# A nanobody for a mixed polar and aromatic surface

How does a binder grip a surface where acidic and basic side chains lie among flat rings? Charges need partners to repay the water they shed, while rings need close packing. This site on a deazaflavin-dependent oxidoreductase of the nitroreductase family, from Pseudomonadota, poses both problems.

Target: MIFLLRSPLHGLWSDSLMLITFKGRKSGKNFTTPVRYIQTDGTVRCFTGSENQWWRNLRGGANVVLRIRGKDRPYKAVAIDTNPEEVKKWLAYYLELFPQDAAYHDIKLNKDKAPLEGDLERASHEAIAVVADLPGGSHGDDD

Starting nanobody: EVQLVESGGGVVQPGGSLRLSCVASRITLGDVRVAWYRQTPGNQRDWLATILTNGSTYYADSVKGRFTVSRDNAKNTVYLQMNSLRPEDTALYYCRDLDYGYWGQGTLVTVSS

Folding the sequences together gives this model.
């Protein structure tokens, strides 16, 4: 544990951030915000509280640019606001990787750093998951 | 300006029922997620119930089976039906629009014999 905090995994937090660029629904201008993400099989996920207004630009889907590890790539992104079971599943996985972010969702962790179930259930209704995939999907299998 | 206004609070005996209303202006409640919270003095607001845009409902364990959230889109109103009320349900009750983050002013519920 101690060597993980002092090793290259300390830098994982900076490598775990992306920039998401999207078109503002009111102005039509591009806006960019940093957000922590997880990526599995090419699908990028991040989470936000509803009070962070930017996710509404992705309701119903939108084209975005994600800057991940220094590279800009186009994605199709959608905000998930009607599927708390999906949000709960992926938020739980996210917090396994980034337990320090539990406080942003008012989630208490037990002594094993696992979310208290009641807090996770509540947060799954309040949080917004943003899910982004490459257009065409299969082209994202490059090296 | 968006406004949410709660009403229907009052004094009721243990075991009684109340129906709270959350009426909105300048926002269509059928198009947003809506939740109910309550707060006692000196404490954070506690989440109670959520109704999603698709009509699905969710409840905190402390109120499950006793409280029901519903929506009447014709009246732009979300309700909280509270049954089998207990003294510990005494609180200021709020509705909240979860998509834009607007809060109502609250309505007081007092459960006492």
């Amino acid at each position: 544990m101690i060597f993980l905090l002092r090793s290259p995994l300390h830098g994982l937090w900076s490598d775990s951030l992306m920039l998401i660029t999207f078109k503002g629904r009111k102005s039509g201008k591009n806006f960019t915000t940093p957000v922590r993400y997880i990526q599995t099989d090419g699908t990028v996920r991040c989470f936000t509280g509803s009070e962070n207004q930017w996710w509404r630009n992705l309701r119903g889907g939108a084209n975005v640019v994600l800057r991940i590890r220094g590279k800009d790539r186009p994605y199709k992104a959608v905000a998930i606001d009607t599927n708390p079971e999906e949000v709960k599943k992926w938020l739980a996985y996210y917090l396994e990787l980034f337990p320090q972010d539990a406080a942003y969702h008012d989630i208490k962790l037990n002594k094993d750093k696992a979310p208290l179930e009641g807090d996770l259930e509540r947060a799954s209704h309040e949080a917004i998951a943003v899910v982004a995939d490459l257009p065409g999907g299969s082209h994202g299998d490059d090296d | 300006e968006v406004q949410l206004v709660e009403s229907g609070g009052g004094v009721v005996q243990p075991g009684g029922s109340l129906r709270l209303s959350c009426v909105a202006s300048r926002i269509t409640l059928g198009d947003v997620r809506v939740a109910w919270y309550r707060q006692t003095p000196g404490n954070q607001r506690d989440w109670l119930a959520t109704i999603l845009t698709n009509g699905s409902t969710y409840y905190a364990d402390s109120v499950k089976g006793r409280f029901t959230v519903s929506r009447d889109n014709a009246k732009n109103t979300v309700y909280l039906q509270m049954n089998s009320l207990r003294p510990e349900d005494t609180a200021l009750y709020y509705c909240r629009d979860l998509d834009y983050g607007y809060w109502g002013q609250g309505t007081l519920v007092t459960v006492s014999s």

All structures and binding effects here are computed, and none is measured. Numbering is sequential along each chain, not by antibody convention. Residues belong to the binder unless called the target's.

Initially, CDR1 and CDR2 meet the target around Asp81, Pro84 and His125, framework Tyr37 and Trp47 meet its Arg122–Glu126 helix, and CDR3 reaches its Ser50–Arg59 stretch. Each mutant is compared with the working design, the best so far.

## 1. Arg33→Thr/Asp99→Trp/Tyr100→Trp

CDR1's Arg33 lies against target Asp81 and hydrogen-bonds to the target's His125 backbone. In CDR3, Tyr100 rests on target Arg56. Asp99 touches the target's Trp55, bonds through backbone to its Arg56 and pairs with its Arg59, but sits near its like-charged Asp81.

The mutant is expected to reduce affinity sharply. No reliable pose emerges, though threonine may be too short to replace arginine.

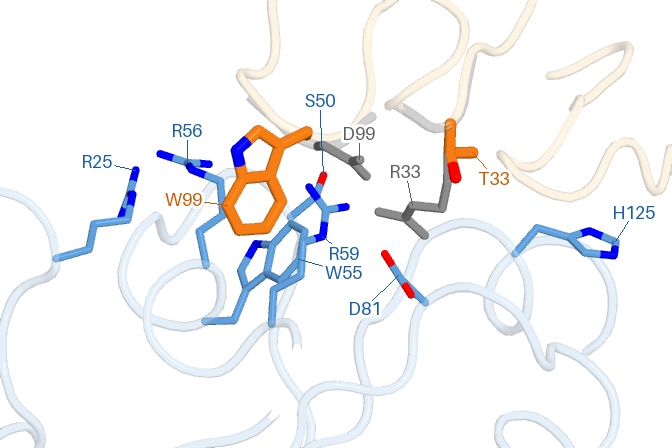
Asp99→Trp and Arg33→Thr, overlaid on the earlier pose near target Trp55, Asp81 and His125, with old side chains gray, new ones orange and target residues blue. Throughout, dashed lines are the polar contacts of just the one model drawn; only those that persist from model to model count as bonds in the text.

## 2. Thr50→Ile/Arg96→Leu

CDR2's Thr50 grazes target His125, and CDR3's Arg96 forms a salt bridge with target Glu51.

By the model, this mutant is far less likely to bind. Its placement is uncertain, but leaving the glutamate unpaired could be costly.

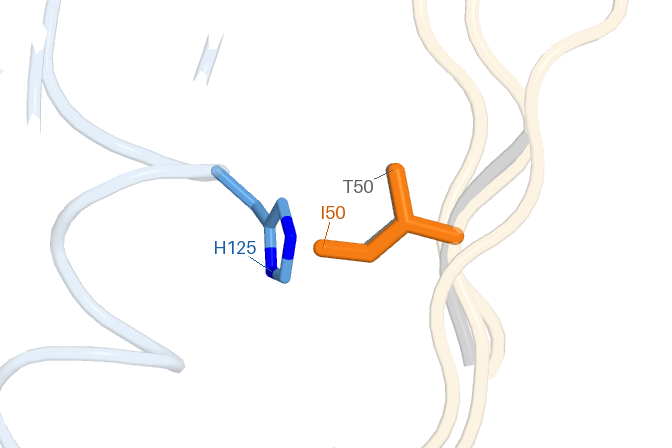
Thr50→Ile, overlaid on the earlier pose beside target His125.

## 3. Thr50→Leu/Tyr100→Asp

These swaps replace the light contact with target His125 and the ring against target Arg56.

Affinity is expected to fall. Aspartate could in principle pair with that arginine, but no dependable structure shows it doing so.

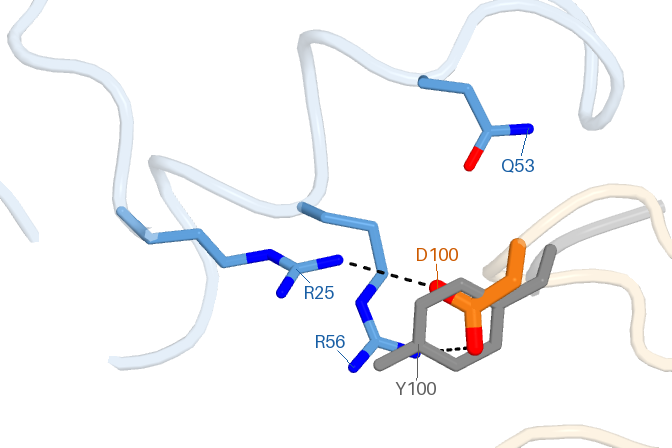
Tyr100→Asp near target Arg25, Gln53 and Arg56.

## 4. Thr53→Phe/Tyr58→Gln

In CDR2, Thr53 brushes target Thr82, while Tyr58 lies against target Pro84 and His125.

Predicted affinity drops steeply, and the pose is unresolved. Glutamine may be a poor substitute for an aromatic face between two rings.

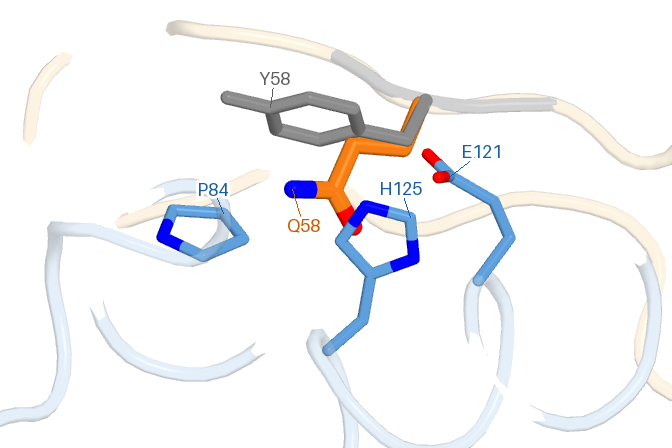
Tyr58→Gln, overlaid on the earlier pose near target Pro84 and His125.

## 5. Arg33→Asn/Tyr100→Val

Arg33 spans the target's Asp81 and His125, and Tyr100 covers its Arg56.

The model makes binding much less likely and offers no trustworthy pose. Asparagine's short reach and lack of charge are plausible causes.

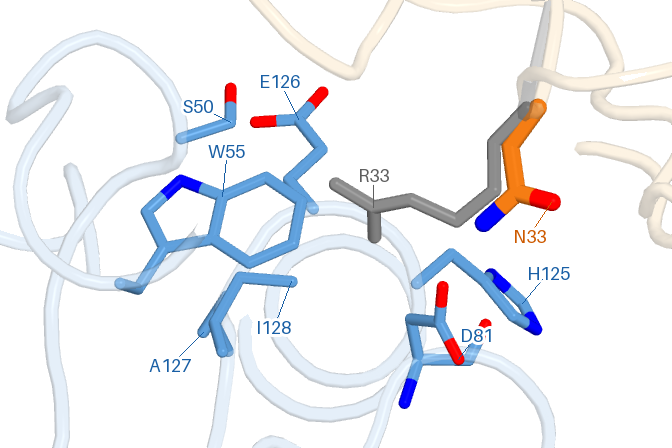
Arg33→Asn, overlaid on the earlier pose near target Asp81 and His125.

## 6. Arg33→Lys/Asp99→Asn/Tyr100→Ser

The outgoing residues contact target Asp81, Arg59 and Arg56, respectively.

Together the swaps are expected to reduce affinity. Lysine preserves a long, positive side chain, but without a settled pose the loss cannot be traced to any one swap.

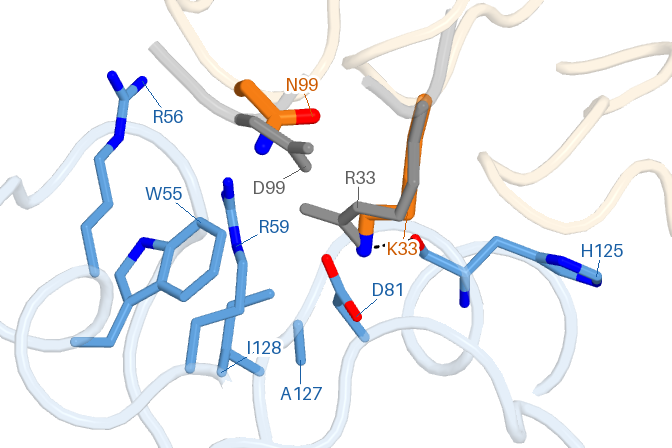
Asp99→Asn and Arg33→Lys near target Arg59, Asp81 and His125.

## 7. Leu98→Ala/Tyr100→Phe

CDR3's Leu98 makes a backbone hydrogen bond to target Ser50, and Tyr100 leans on target Arg56.

This mutant is less likely to bind, by the model, and its position is unclear. Alanine retains the backbone groups, so leucine's bulk may matter too.

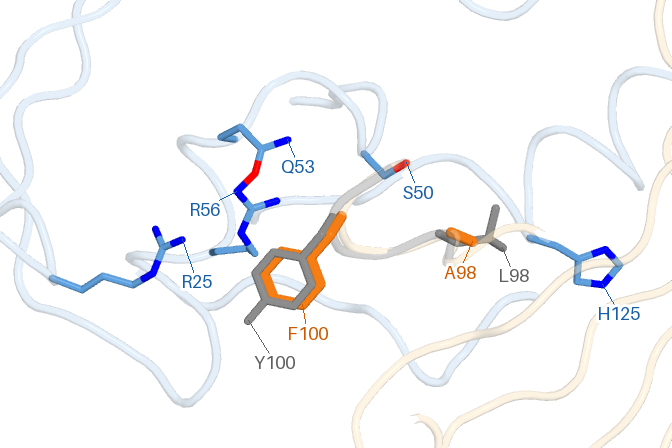
Tyr100→Phe and Leu98→Ala, overlaid on the earlier pose near target Ser50 and Arg56.

## 8. Tyr58→Met/Asp99→Gln

Tyr58 covers target Pro84 and His125, while Asp99 sits between target Arg59 and Asp81.

A large loss of affinity is expected, with no credible pose. Flexible methionine may pack less well than a ring.

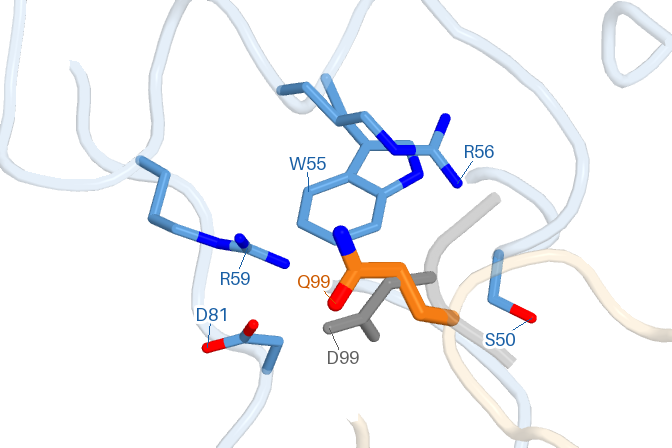
Asp99→Gln near target Trp55, Arg59 and Asp81.

## 9. Arg33→Lys/Leu52→Tyr

Arg33 links target Asp81 and His125, and CDR2's Leu52 touches target Thr82 and Pro84.

The pair is expected to enhance affinity greatly and becomes the working design. Lys33 keeps arginine's contacts. Tyr52 keeps leucine's and adds both packing and a hydrogen bond to target His125, which Leu98 now touches too. Enclosing this histidine more fully probably helps, although neither swap is tested alone.

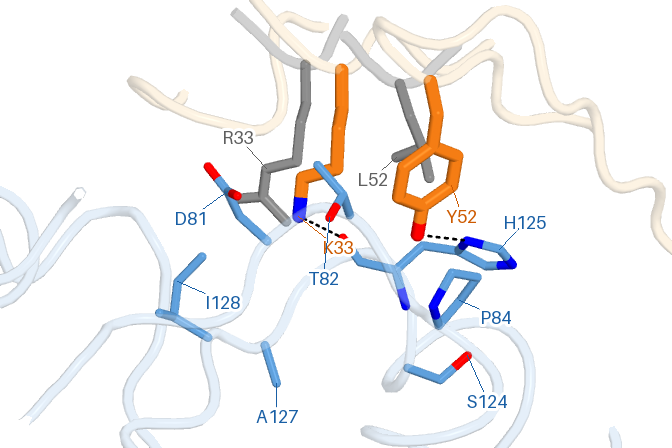
Leu52→Tyr and Arg33→Lys near target Asp81, Thr82, Pro84 and His125.

## 10. Tyr52→Ser/Asp99→Leu/Tyr100→Arg

Tyr52 spans target Thr82, Pro84 and His125. Asp99 pairs with target Arg59, and Tyr100 meets target Arg56.

Binding becomes far less likely, by the model, and the arrangement is uncertain. Serine probably cannot cover tyrosine's patch, and Arg100 might repel the target's arginine.

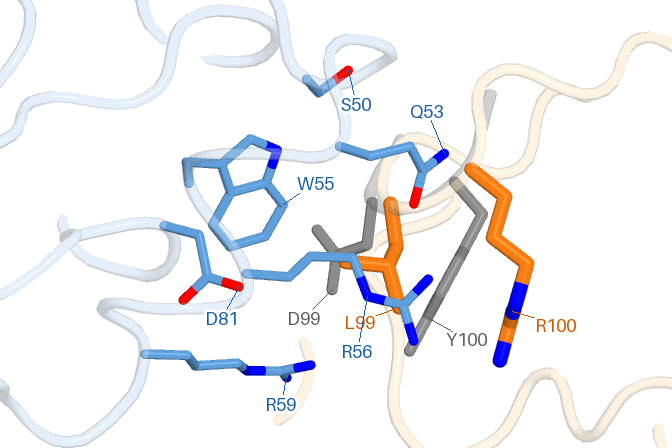
Asp99→Leu and Tyr100→Arg near target Arg56, Arg59 and Asp81.

## 11. Tyr52→Val/Leu98→Glu

Both outgoing side chains lie against target His125, and Tyr52 also hydrogen-bonds to it.

These swaps are expected to reduce affinity severely. No firm pose results, but valine cannot make that bond, and glutamate may put an acid near target Glu126.

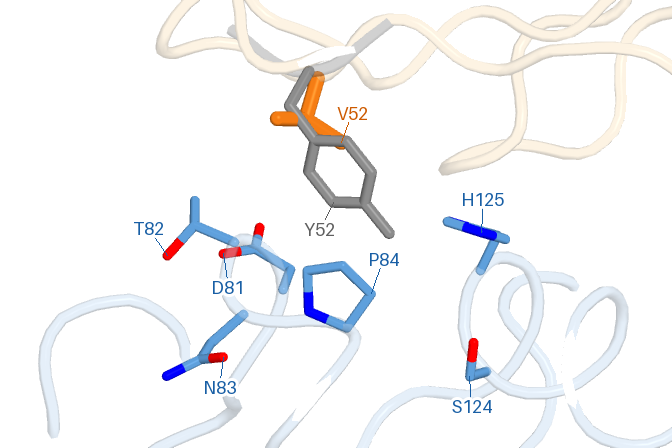
Tyr52→Val, overlaid on the earlier pose near target Thr82, Pro84 and His125.

## 12. Tyr58→Gly/Arg96→Gly

Tyr58 rests on target Pro84 and His125. In the working design, Arg96 bridges both Glu51 and Glu126 of the target.

Modelled affinity falls dramatically, leaving the pose in doubt. Losing both ring packing and charge pairing is a likely reason, and glycines may also loosen the backbone.

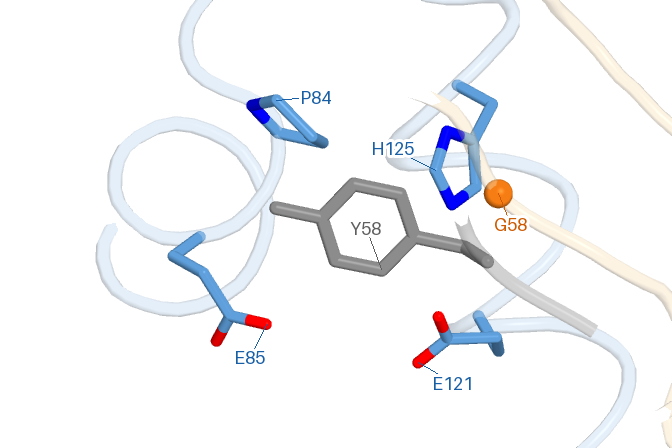
Tyr58→Gly near target Pro84, Glu121 and His125.

## 13. Leu98→Tyr/Asp99→Pro

Leu98 contacts target Ser50 and His125, while Asp99 bonds to target Arg56 and Arg59.

The mutant is less likely to bind, by the model. Tyr98 touches and hydrogen-bonds to target Glu126, Pro99 meets target Ser50 and Trp55, and Lys33 gains a bond to the target's Asp81 backbone. These gains apparently fail to offset the lost backbone bonds to target Ser50 and Arg56. Thr50 and position 98 also leave target His125.

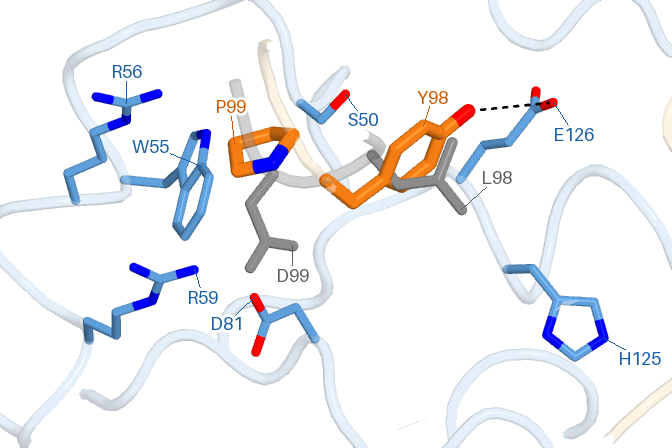
Asp99→Pro and Leu98→Tyr near target Ser50, Trp55, His125 and Glu126.

## 14. Lys33→Arg/Tyr52→Leu/Asp99→Asn

Two swaps restore starting residues where Lys33 and Tyr52 hold target His125. The third neutralizes the partner of target Arg59.

Expected affinity declines sharply. Arg33 bonds to the target's backbone at Asp81 and His125, but Leu52 touches only its Pro84. Asn99 meets target Trp55 and hydrogen-bonds to target Asp81, losing the links to target Arg56 and Arg59. Relieving the like-charge contact seems insufficient when so much else is lost.

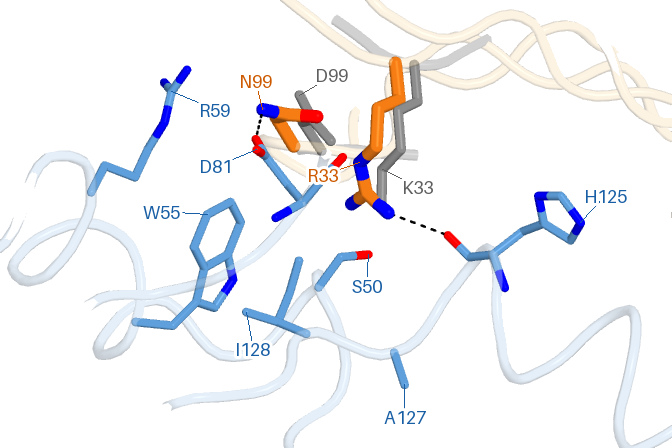
Asp99→Asn and Lys33→Arg near target Trp55, Asp81 and His125.

## 15. Asp99→Tyr/Tyr100→Thr/Gly101→Ser

Asp99 bonds to target Arg56 and Arg59 but lies near target Asp81. Tyr100 rests on target Arg56, and Gly101 skims target Glu51.

By the model, the mutant is far more likely to bind, and it becomes the working design. Tyr99 keeps the backbone bond to target Arg56, packs against target Trp55 and Asp81, and hydrogen-bonds to the latter. Lys33 gains a bond to that aspartate's backbone, while Thr100 and Ser101 only brush target Glu51. Trading repulsion for packing and a hydrogen bond plausibly outweighs the lost salt bridge, though the three swaps are never separated.

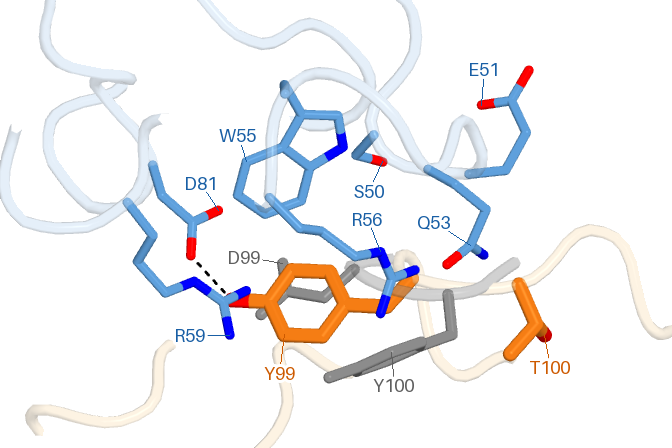
Asp99→Tyr and Tyr100→Thr near target Glu51, Trp55, Arg56 and Asp81.

## What this target asks of a binder

The best design carries Arg33→Lys/Leu52→Tyr/Asp99→Tyr/Tyr100→Thr/Gly101→Ser. Its interface is confidently modelled, and it is expected to bind far better than the start.

Final nanobody: EVQLVESGGGVVQPGGSLRLSCVASRITLGDVKVAWYRQTPGNQRDWLATIYTNGSTYYADSVKGRFTVSRDNAKNTVYLQMNSLRPEDTALYYCRDLYTSYWGQGTLVTVSS

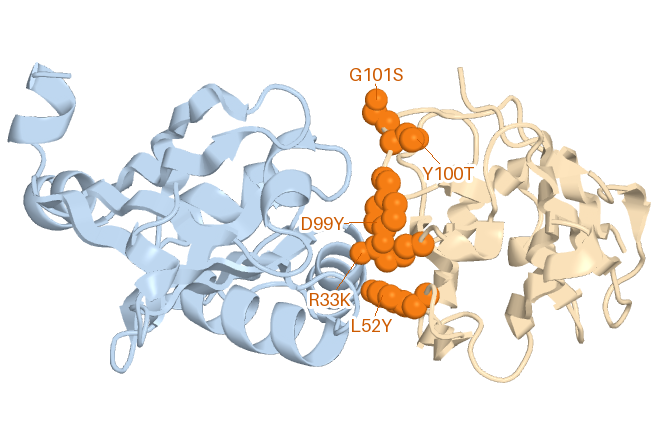
The final complex, with the target pale blue, the binder pale orange and changed side chains as orange spheres.

The predictions favor surrounding target His125 with Trp47, Thr50, Tyr52, Tyr58 and Leu98, with the two tyrosines also covering target Pro84 and Tyr37 bonding to target Glu126. At target Asp81, they favor a long cation, Lys33, which forms a salt bridge in the final model, and a hydrogen-bonding ring, Tyr99. The backbone bonds from positions 98 and 99 to target Ser50 and Arg56 appear worth preserving, whereas an acid at 99 and a ring at 100 are dispensable.

The predictions disfavor short side chains at 33, nonaromatic ones at 52 and 58, proline at 99 and removal of Arg96, although that residue is not among the final contacts. Because every mutant combines swaps, each preference remains an inference.